# Sequence variants of a nanobody against a DUF1330 domain-containing protein

A lysine projects from a helical stretch of the target, offering both a positive charge for pairing and a long hydrocarbon stem for packing. The site runs from this residue past a tyrosine and a leucine to a strand with accessible backbone. The target is a DUF1330 domain-containing protein from Actinomycetota, and the binder is a 123-residue nanobody (VHH).

Target sequence: MAAYFVAQYVVNDLDLYREYQKGAGPTIQAAGAELVVFDAAAETIEGNPPGPQTIVLKFEDTAAAKAWYGSEEYQAVVGKRLEATAGFAVISQSMNAG

Starting nanobody sequence: QVQLQESGGGLVQAGGSLRLSCTTSGRTSLIKIMSWFRQAPGEEREFVGAIFASDGDTYYADSVKGRFTISRDNAKNTFYLQMNSLKTEDTAVYYCAAIAPEGPTPPTAKMYWGQGTQVTVSS

Structure prediction before any mutation:
């Protein structure tokens, strides 16, 4: 079952965020993930999202998404994103879980 | 909102074993991921391993796979790093870290850090 990493946040430190992106991009590619959404200016329809930067990554399954997030390569840079941004991330499974 | 304190560091001979503890306090039920990092003098902080709070899945740096094990004791709010077959290259200050949401709705994510504990591996 496919799984999705869904994140939305405001970028408070653009330089540090770009350092994160430089390190994180190769890890996403190596994990075989598909970048489904990358939108720096998502339109708010309702509620108070933490910011406009919206990311959706598609993985083969939940295990692959967790293995990517917990990988040495991603963990080396994730702290930069957490420091540079404010928001949330979740891993969500697709509908056909069985 | 989450406090972390490492313990168990010390001097050990190469080939030996040591177990580090990370005691958590505060809003510990909010911790999503618990990690160990290490830093040798003059080097950048390096990932060692992580454990997901939801199901206990663990992930390790290649340099420690097969030698280090992360575990959790929920009753004691404590995470452990069991280090076996230690090498001089493992000499570092070891830090525990936690990713947890912070603040009211909508919450944000934050990485909390302990103060570190020294591990010295002698040849």
């Amino acid at each position: 079952m496919a799984a999705y990493f869904v994140a939305q946040y405001v970028v408070n430190d653009l330089d540090l965020y770009r350092e994160y992106q430089k390190g994180a991009g190769p890890t996403i590619q190596a994990a075989g993930a598909e970048l489904v959404v990358f939108d720096a200016a998502a339109e708010t329809i309702e509620g108070n999202p933490p910011g406009p930067q919206t990311i959706v990554l598609k993985f083969e399954d939940t295990a692959a998404a967790k293995a990517w997030y917990g990988s040495e390569e991603y963990q080396a840079v994730v702290g930069k994103r957490l420091e540079a941004t404010a928001g949330f991330a979740v891993i969500s499974q697709s509908m056909n879980a069985g | 909102q989450v406090q972390l304190q490492e313990s168990g560091g010390g001097l050990v001979q190469a080939g030996g074993s040591l177990r580090l503890s990370c005691t958590t306090s505060g809003r510990t039920s909010l911790i999503k991921i618990m990690s160990w990092f290490r830093q040798a003098p003059g080097e950048e902080r390096e990932f060692v391993g992580a454990i997901f709070a939801s199901d206990g899945d663990t992930y390790y740096a290649d340099s420690v796979k097969g030698r280090f094990t992360i575990s959790r004791d929920n009753a004691k709010n404590t995470f452990y790093l069991q280090m076996n077959s230690l090498k001089t290259e493992d000499t570092a200050v070891y830090y525990c870290a936690a990713i947890a949401p912070e603040g009211p709705t909508p919450p944000t994510a934050k990485m909390y850090w302990g103060q570190g504990t020294q591990v010295t591996v002698s040849s």

All structures and binding outcomes described here are computed predictions, not measurements. Residues are numbered sequentially along each chain, without an antibody numbering scheme. Each variant is made from and compared with the parent sequence, meaning the best design up to that point, and all edits are in the nanobody.

## 1. F52D and D57V

In CDR2, Phe52 rests against target Lys66 and Tyr69, while Asp57 lies along the same lysine and forms a salt bridge with it. The F52D/D57V variant should bind much less tightly than the parent sequence, according to the prediction, and is set aside.

No reliable bound structure emerges. Losing both an aromatic surface and a charge partner for the lysine is a plausible cause, though the two effects cannot be separated.

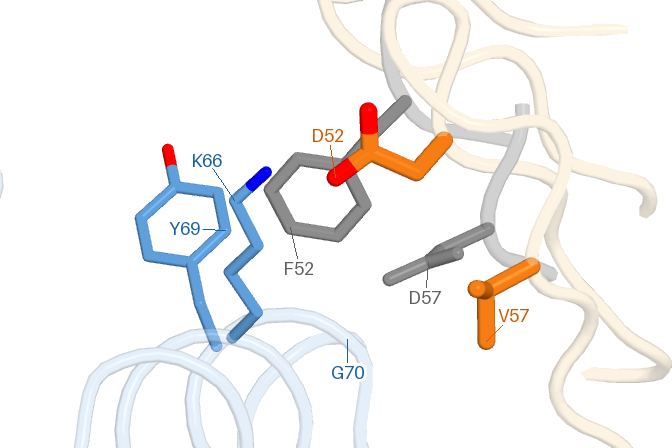
F52D and D57V beside target Lys66, Tyr69 and Gly70, with old side chains in gray, new ones in orange and target residues in blue. Only one of the repeated predictions is pictured each time, with dashes for its possible hydrogen bonds; the text follows the consensus of the predictions, so the two can differ.

## 2. Y59V and A109K

Tyr59 in CDR2 covers target Lys66, Ala67 and Gly70 and hydrogen-bonds to the Ala67 backbone. Ala109 in CDR3 makes a backbone-to-backbone hydrogen bond with target Gly87. Together, Y59V and A109K are predicted to impair binding severely, and neither is kept.

The variant cannot be placed on the target with confidence. Valine probably lacks the reach of the ring, and lysine may crowd the backbone pairing.

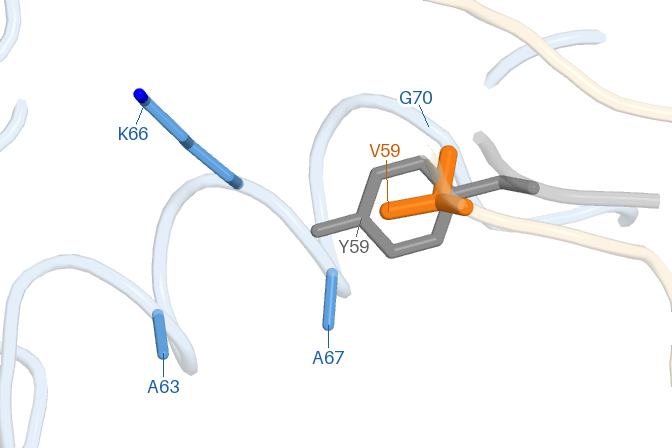
Y59V with target Ala63, Lys66, Ala67 and Gly70.

## 3. S54Y

Ser54 in CDR2 only grazes target Lys66. The binder bearing S54Y is modelled as engaging the target less tightly than the parent sequence does, so serine stays.

The position of the new tyrosine is uncertain. A bulky, rigid ring may disturb the way CDR2 settles around the lysine.

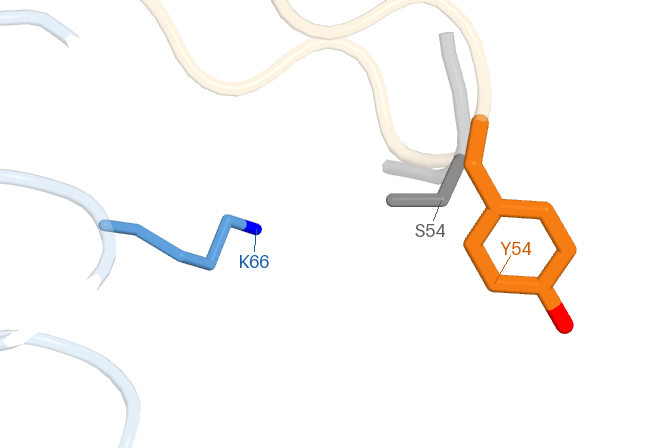
S54Y with target Lys66.

## 4. I99A and A109K

Both edits fall in CDR3, where Ile99 contacts target Tyr69 and Leu82, and Ala109 pairs with the backbone of target Gly87. In the I99A/A109K variant, predicted recognition of the target is far poorer, and the parent sequence stands.

There is no dependable model of this complex. Alanine at 99 could leave a hydrophobic gap, but A109K also appears in variant 2 and could account for much of the loss.

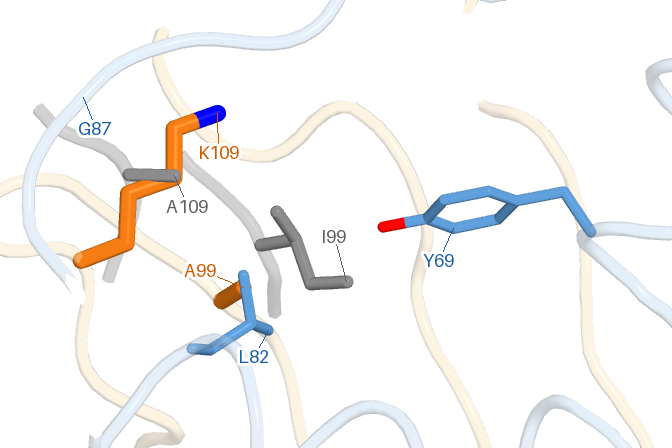
I99A and A109K with target Tyr69, Leu82 and Gly87.

## 5. S35E and Y59V

Ser35 in CDR1 lightly brushes target Gln75, and Tyr59 in CDR2 spans target Lys66, Ala67 and Gly70. Given S35E and Y59V, the variant is expected to fall short of the parent sequence in binding, and both edits are dropped.

The binding geometry is again unresolved. Removal of the tyrosine ring, shared with variant 2, is a likely contributor, although the loss is smaller here and the glutamate's role is unknown.

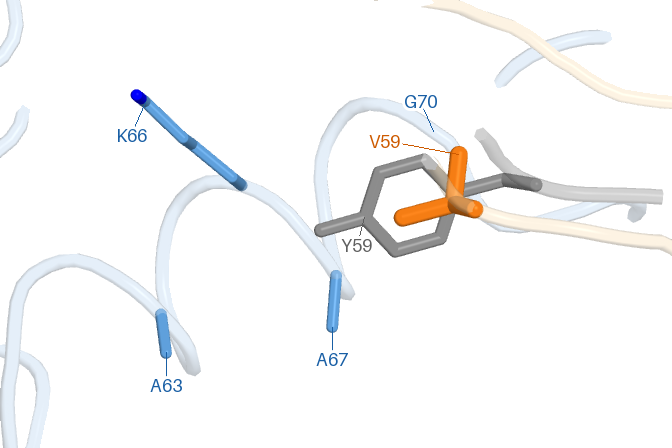
Y59V near target Ala63, Lys66, Ala67 and Gly70.

## 6. S54E and T108I

Ser54 in CDR2 sits just within reach of target Lys66, and Thr108 in CDR3 lies against target Ala86. The S54E/T108I variant should, by prediction, bind about as well as the parent sequence, which is retained.

Glu54 finds no lasting partner despite the nearby lysine, while Ile108 touches target Gly87 as well as Ala86. Both positions seem to tolerate these side chains, unless opposing effects cancel.

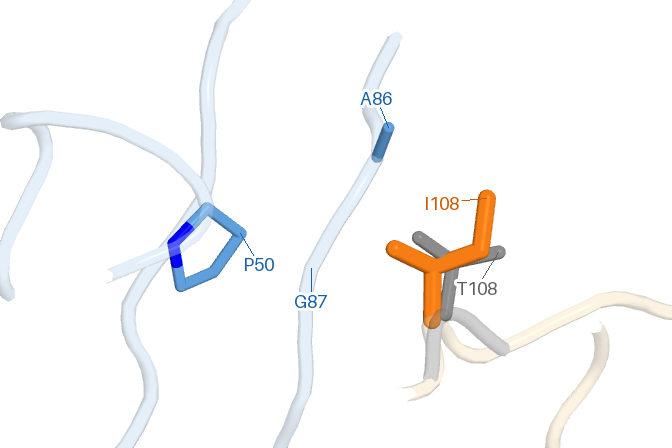
T108I with target Pro50, Ala86 and Gly87.

## 7. M111Q

Met111 in CDR3 leans on target Leu82. M111Q probably improves binding, as modelled, and it becomes part of the parent sequence.

Gln111 leans on the same leucine, so the contacts do not explain the gain. One possibility is that glutamine keeps a similar reach while its amide better suits a partly exposed position.

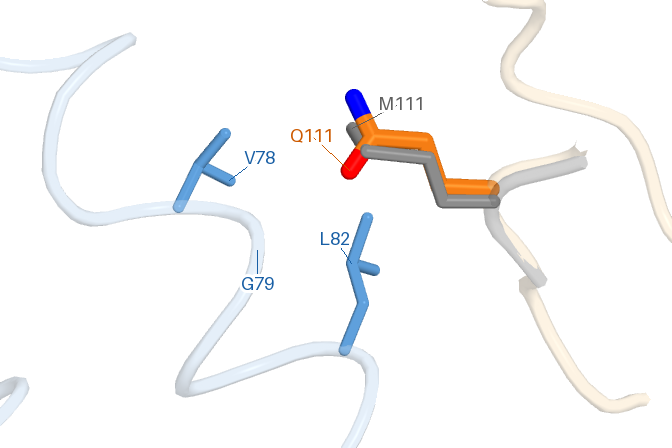
M111Q with target Val78, Gly79 and Leu82.

## 8. I99L

In the new parent sequence, Ile99 of CDR3 packs against target Leu82. The binder bearing I99L is predicted to engage the target less tightly, and isoleucine is kept.

Leu99 reaches target Tyr69 as well as Leu82, but the hydrogen bond from binder Tyr59 to target Ala67 disappears. Moving the side-chain branch may shift how the nanobody sits, at a cost that the added contact does not repay.

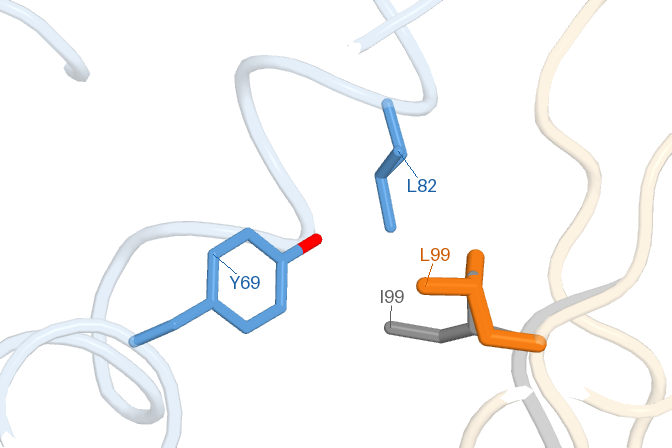
I99L with target Tyr69 and Leu82.

## 9. S35N

Ser35 in CDR1 makes only marginal contact with target Gln75. In the S35N variant, computed recognition of the target is poorer, and the edit is not carried forward.

Asn35 gains a hydrogen bond to that glutamine. In the framework, Glu46 now lies near the like-charged target Glu72, while binder Asp62 no longer does. The larger side chain may nudge the interface, and its hydrogen bond may not offset the cost of shedding water.

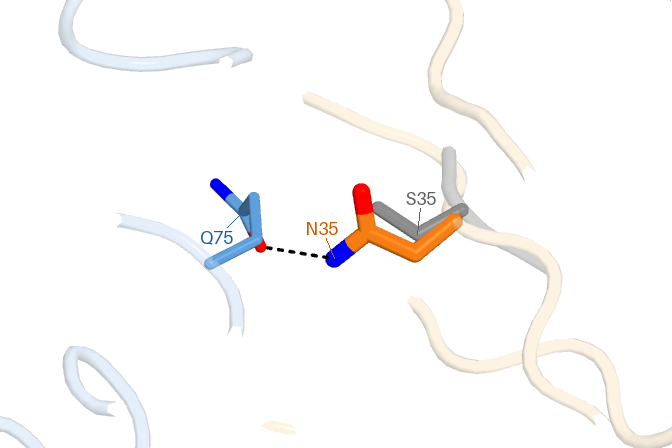
S35N with target Gln75.

## 10. Y59L

Tyr59 in CDR2 lies across target Lys66, Ala67 and Gly70, with a hydrogen bond to the Ala67 backbone. Given Y59L, the variant is expected to fall far short of the parent sequence in binding, so tyrosine remains.

No trustworthy bound arrangement is obtained. This single edit suggests that hydrophobicity alone is insufficient here. A flat ring probably fits the shallow surface left by alanine and glycine better than a branched chain does.

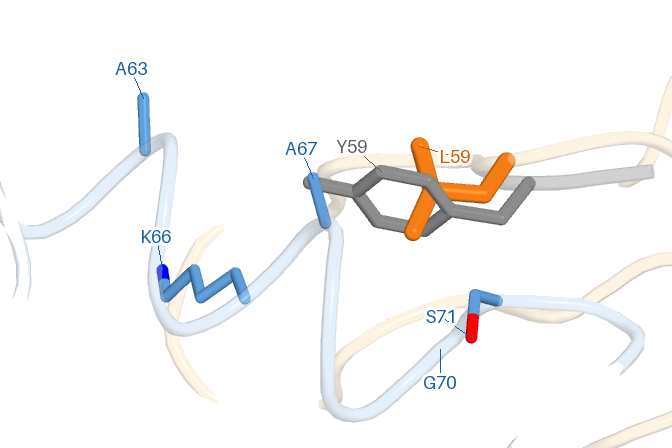
Y59L with target Ala63, Lys66, Ala67, Gly70 and Ser71.

## 11. D57R

Asp57 in CDR2 forms a salt bridge with target Lys66. The D57R variant should bind far less tightly than the parent sequence, as computed, and is discarded.

Its own contacts cannot be assigned reliably. The likely cause is charge reversal, which removes the salt bridge and brings a large positive side chain toward the lysine.

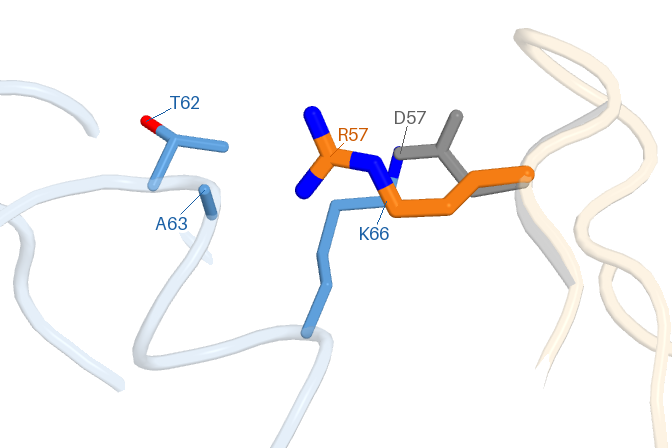
D57R laid onto the pose of the parent sequence, with target Thr62, Ala63 and Lys66.

## 12. Y59D and A109Q

Binder Tyr59 covers target Lys66, Ala67 and Gly70, while binder Ala109 bonds to the main chain of target Gly87. Y59D with A109Q is predicted to impair binding greatly, leaving the parent sequence unchanged.

The model gives no convincing placement. The result fits a need for the ring at 59, a small residue at 109, or both.

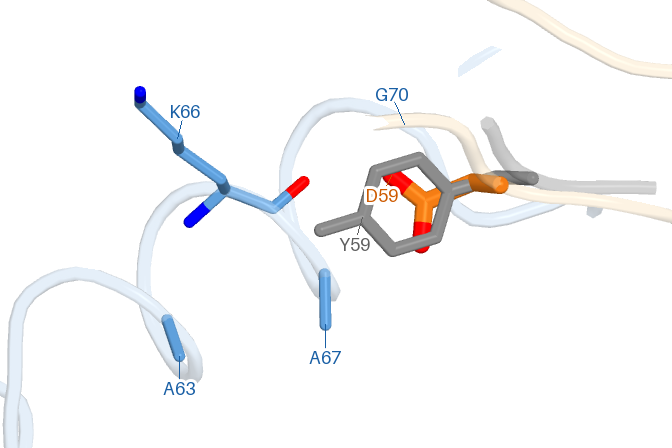
Y59D with target Ala63, Lys66, Ala67 and Gly70.

## 13. I33F and E102T

Ile33 in CDR1 touches target Tyr69, whereas Glu102 in CDR3 has no consistent partner on the target. The binder bearing I33F and E102T is modelled as engaging the target more tightly, and both edits enter the parent sequence.

Phe33 spreads across target Tyr69, Gly70 and Gln75, while binder Thr102 stays unengaged. Broader aromatic packing is a plausible explanation, but removing the charge at 102 may also matter. The gain comes despite loss of the hydrogen bond between binder Tyr59 and target Ala67, suggesting that this bond is dispensable.

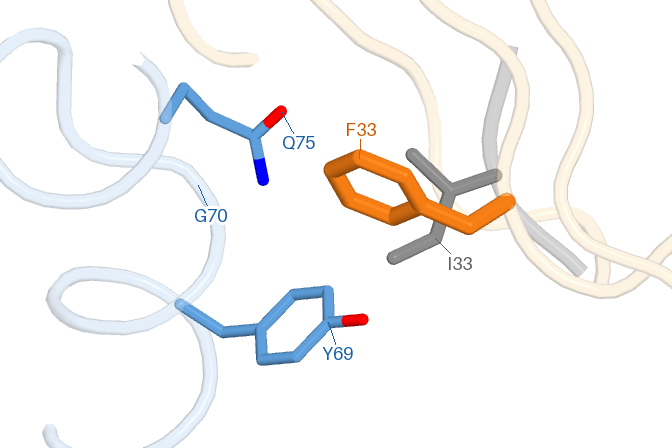
I33F with target Tyr69, Gly70 and Gln75.

## 14. M34L and P106S

Neither Met34 in CDR1 nor Pro106 in CDR3 maintains contact with the target. In the M34L/P106S variant, predicted recognition of the target is better, and this variant becomes the parent sequence.

Leu34 and Ser106 also lack persistent target contacts, so the interface offers no direct explanation. Either edit might help the loops adopt their bound shape, through internal packing or backbone flexibility.

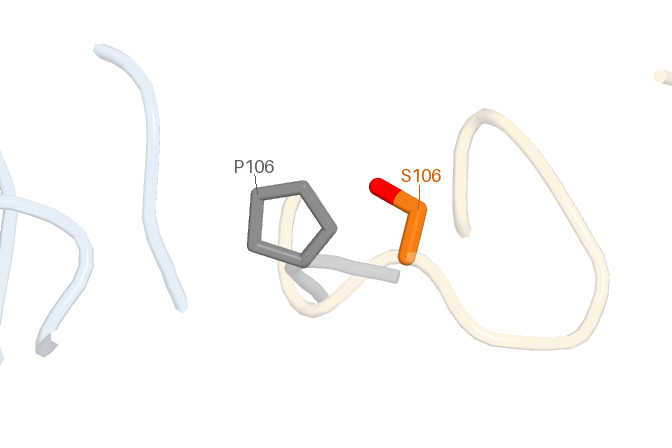
P106S, with no target residue close enough to be drawn.

## 15. Q111L

Gln111 in CDR3 rests on target Leu82. Given Q111L, the variant is expected roughly to equal the parent sequence in binding, and glutamine is retained.

Leu111 only skims target Gly79 and Leu82, while binder Ile99 regains contact with target Tyr69. These shifts may balance. Since leucine does about as well as glutamine, polarity alone is unlikely to explain the earlier advantage over methionine.

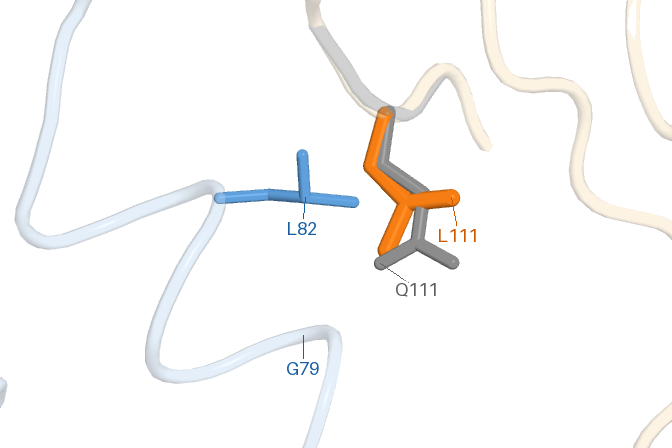
Q111L with target Gly79 and Leu82.

## 16. P107L and A109L

In CDR3, Pro107 makes glancing contact with target Gly87 and Phe88, and Ala109 holds the backbone hydrogen bond to that glycine. The P107L/A109L variant should have much weaker predicted binding than the parent sequence, and it is not kept.

Leu107 reaches target Pro50. Binder Leu109 presses against target Gly87 and Phe88, but the backbone hydrogen bond is gone. The added bulk probably holds the loop out of register with the strand, although neither edit is tested alone.

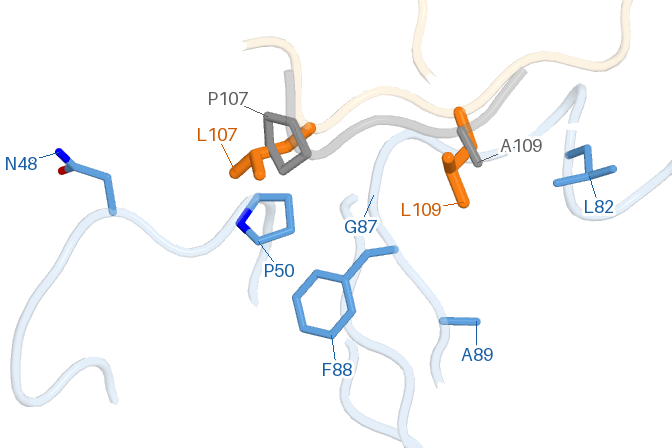
P107L and A109L with target Asn48, Pro50, Leu82, Gly87, Phe88 and Ala89.

## 17. F33I and P107Y

Phe33 in CDR1 contacts target Tyr69 and Gln75, and Pro107 in CDR3 brushes target Gly87 and Phe88. F33I with P107Y is predicted to impair binding sharply, so the parent sequence stands.

Ile33 keeps only the contact with target Tyr69. Binder Tyr107 packs against target Pro50, Gly87 and Phe88, while binder Gln111 loses its hold on target Leu82. Reduced CDR1 packing and a displaced CDR3 may both contribute.

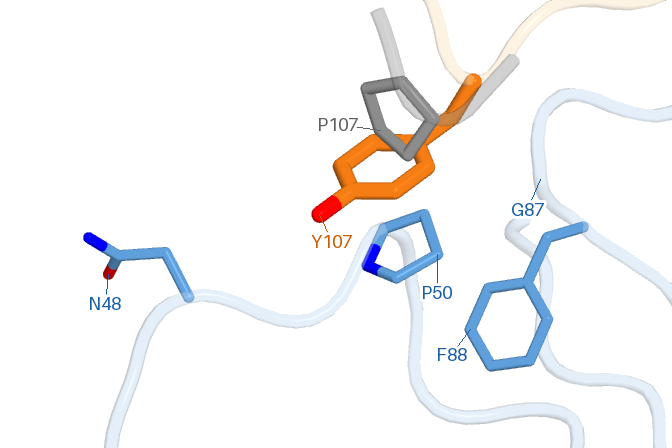
P107Y with target Asn48, Pro50, Gly87 and Phe88.

## The final design and what the target favors

The best design overall is variant 14, which carries I33F, M34L, E102T, P106S and M111Q. It is predicted to bind far better than the starting nanobody, and its interface is modelled with confidence.

Final nanobody sequence: QVQLQESGGGLVQAGGSLRLSCTTSGRTSLIKFLSWFRQAPGEEREFVGAIFASDGDTYYADSVKGRFTISRDNAKNTFYLQMNSLKTEDTAVYYCAAIAPTGPTSPTAKQYWGQGTQVTVSS

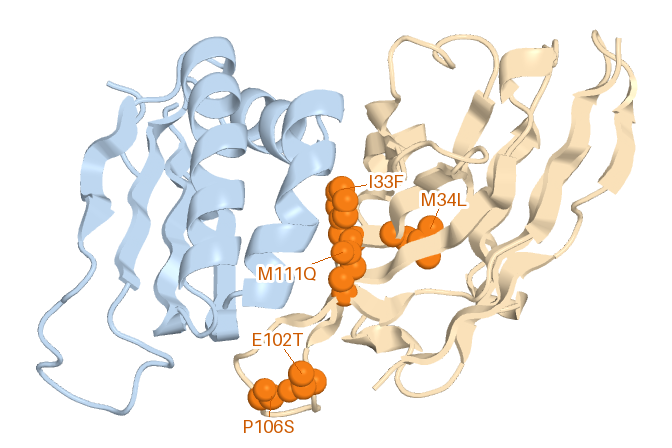
The final complex, with the target in pale blue, the binder in pale orange and side chains that differ from the start as orange spheres.

Around target Lys66, the predictions favor acidic and aromatic side chains. Binder Asp55 and Asp57 supply salt bridges, while Phe52 and Tyr59 pack against the lysine and its helical neighbors. Further along, binder Phe33 covers target Tyr69 and Gln75. The framework also takes part, with Phe47 against target Glu72 and Gln75, and with binder Ala61 and the Asp62 backbone meeting the same glutamate.

In CDR3, the predictions favor isoleucine at 99 and glutamine or leucine at 111, both beside target Leu82. Binder Thr108 rests on target Ala86, and isoleucine appears acceptable in its place. The compact binder residues Pro107 and Ala109 seem to suit the backbone pairing with target Gly87, though their replacements are only tested alongside other edits. Binder Leu34, Thr102 and Ser106 accompany predicted gains without steady target contact.

The predictions argue against a positive charge at binder position 57, loss of the ring at 59, a bulky ring at 54, and larger side chains at 35, 107 or 109. Several variants add a contact yet lose predicted affinity, so new packing or hydrogen bonding is best judged by whether it preserves the fit along the target's helical face and strand.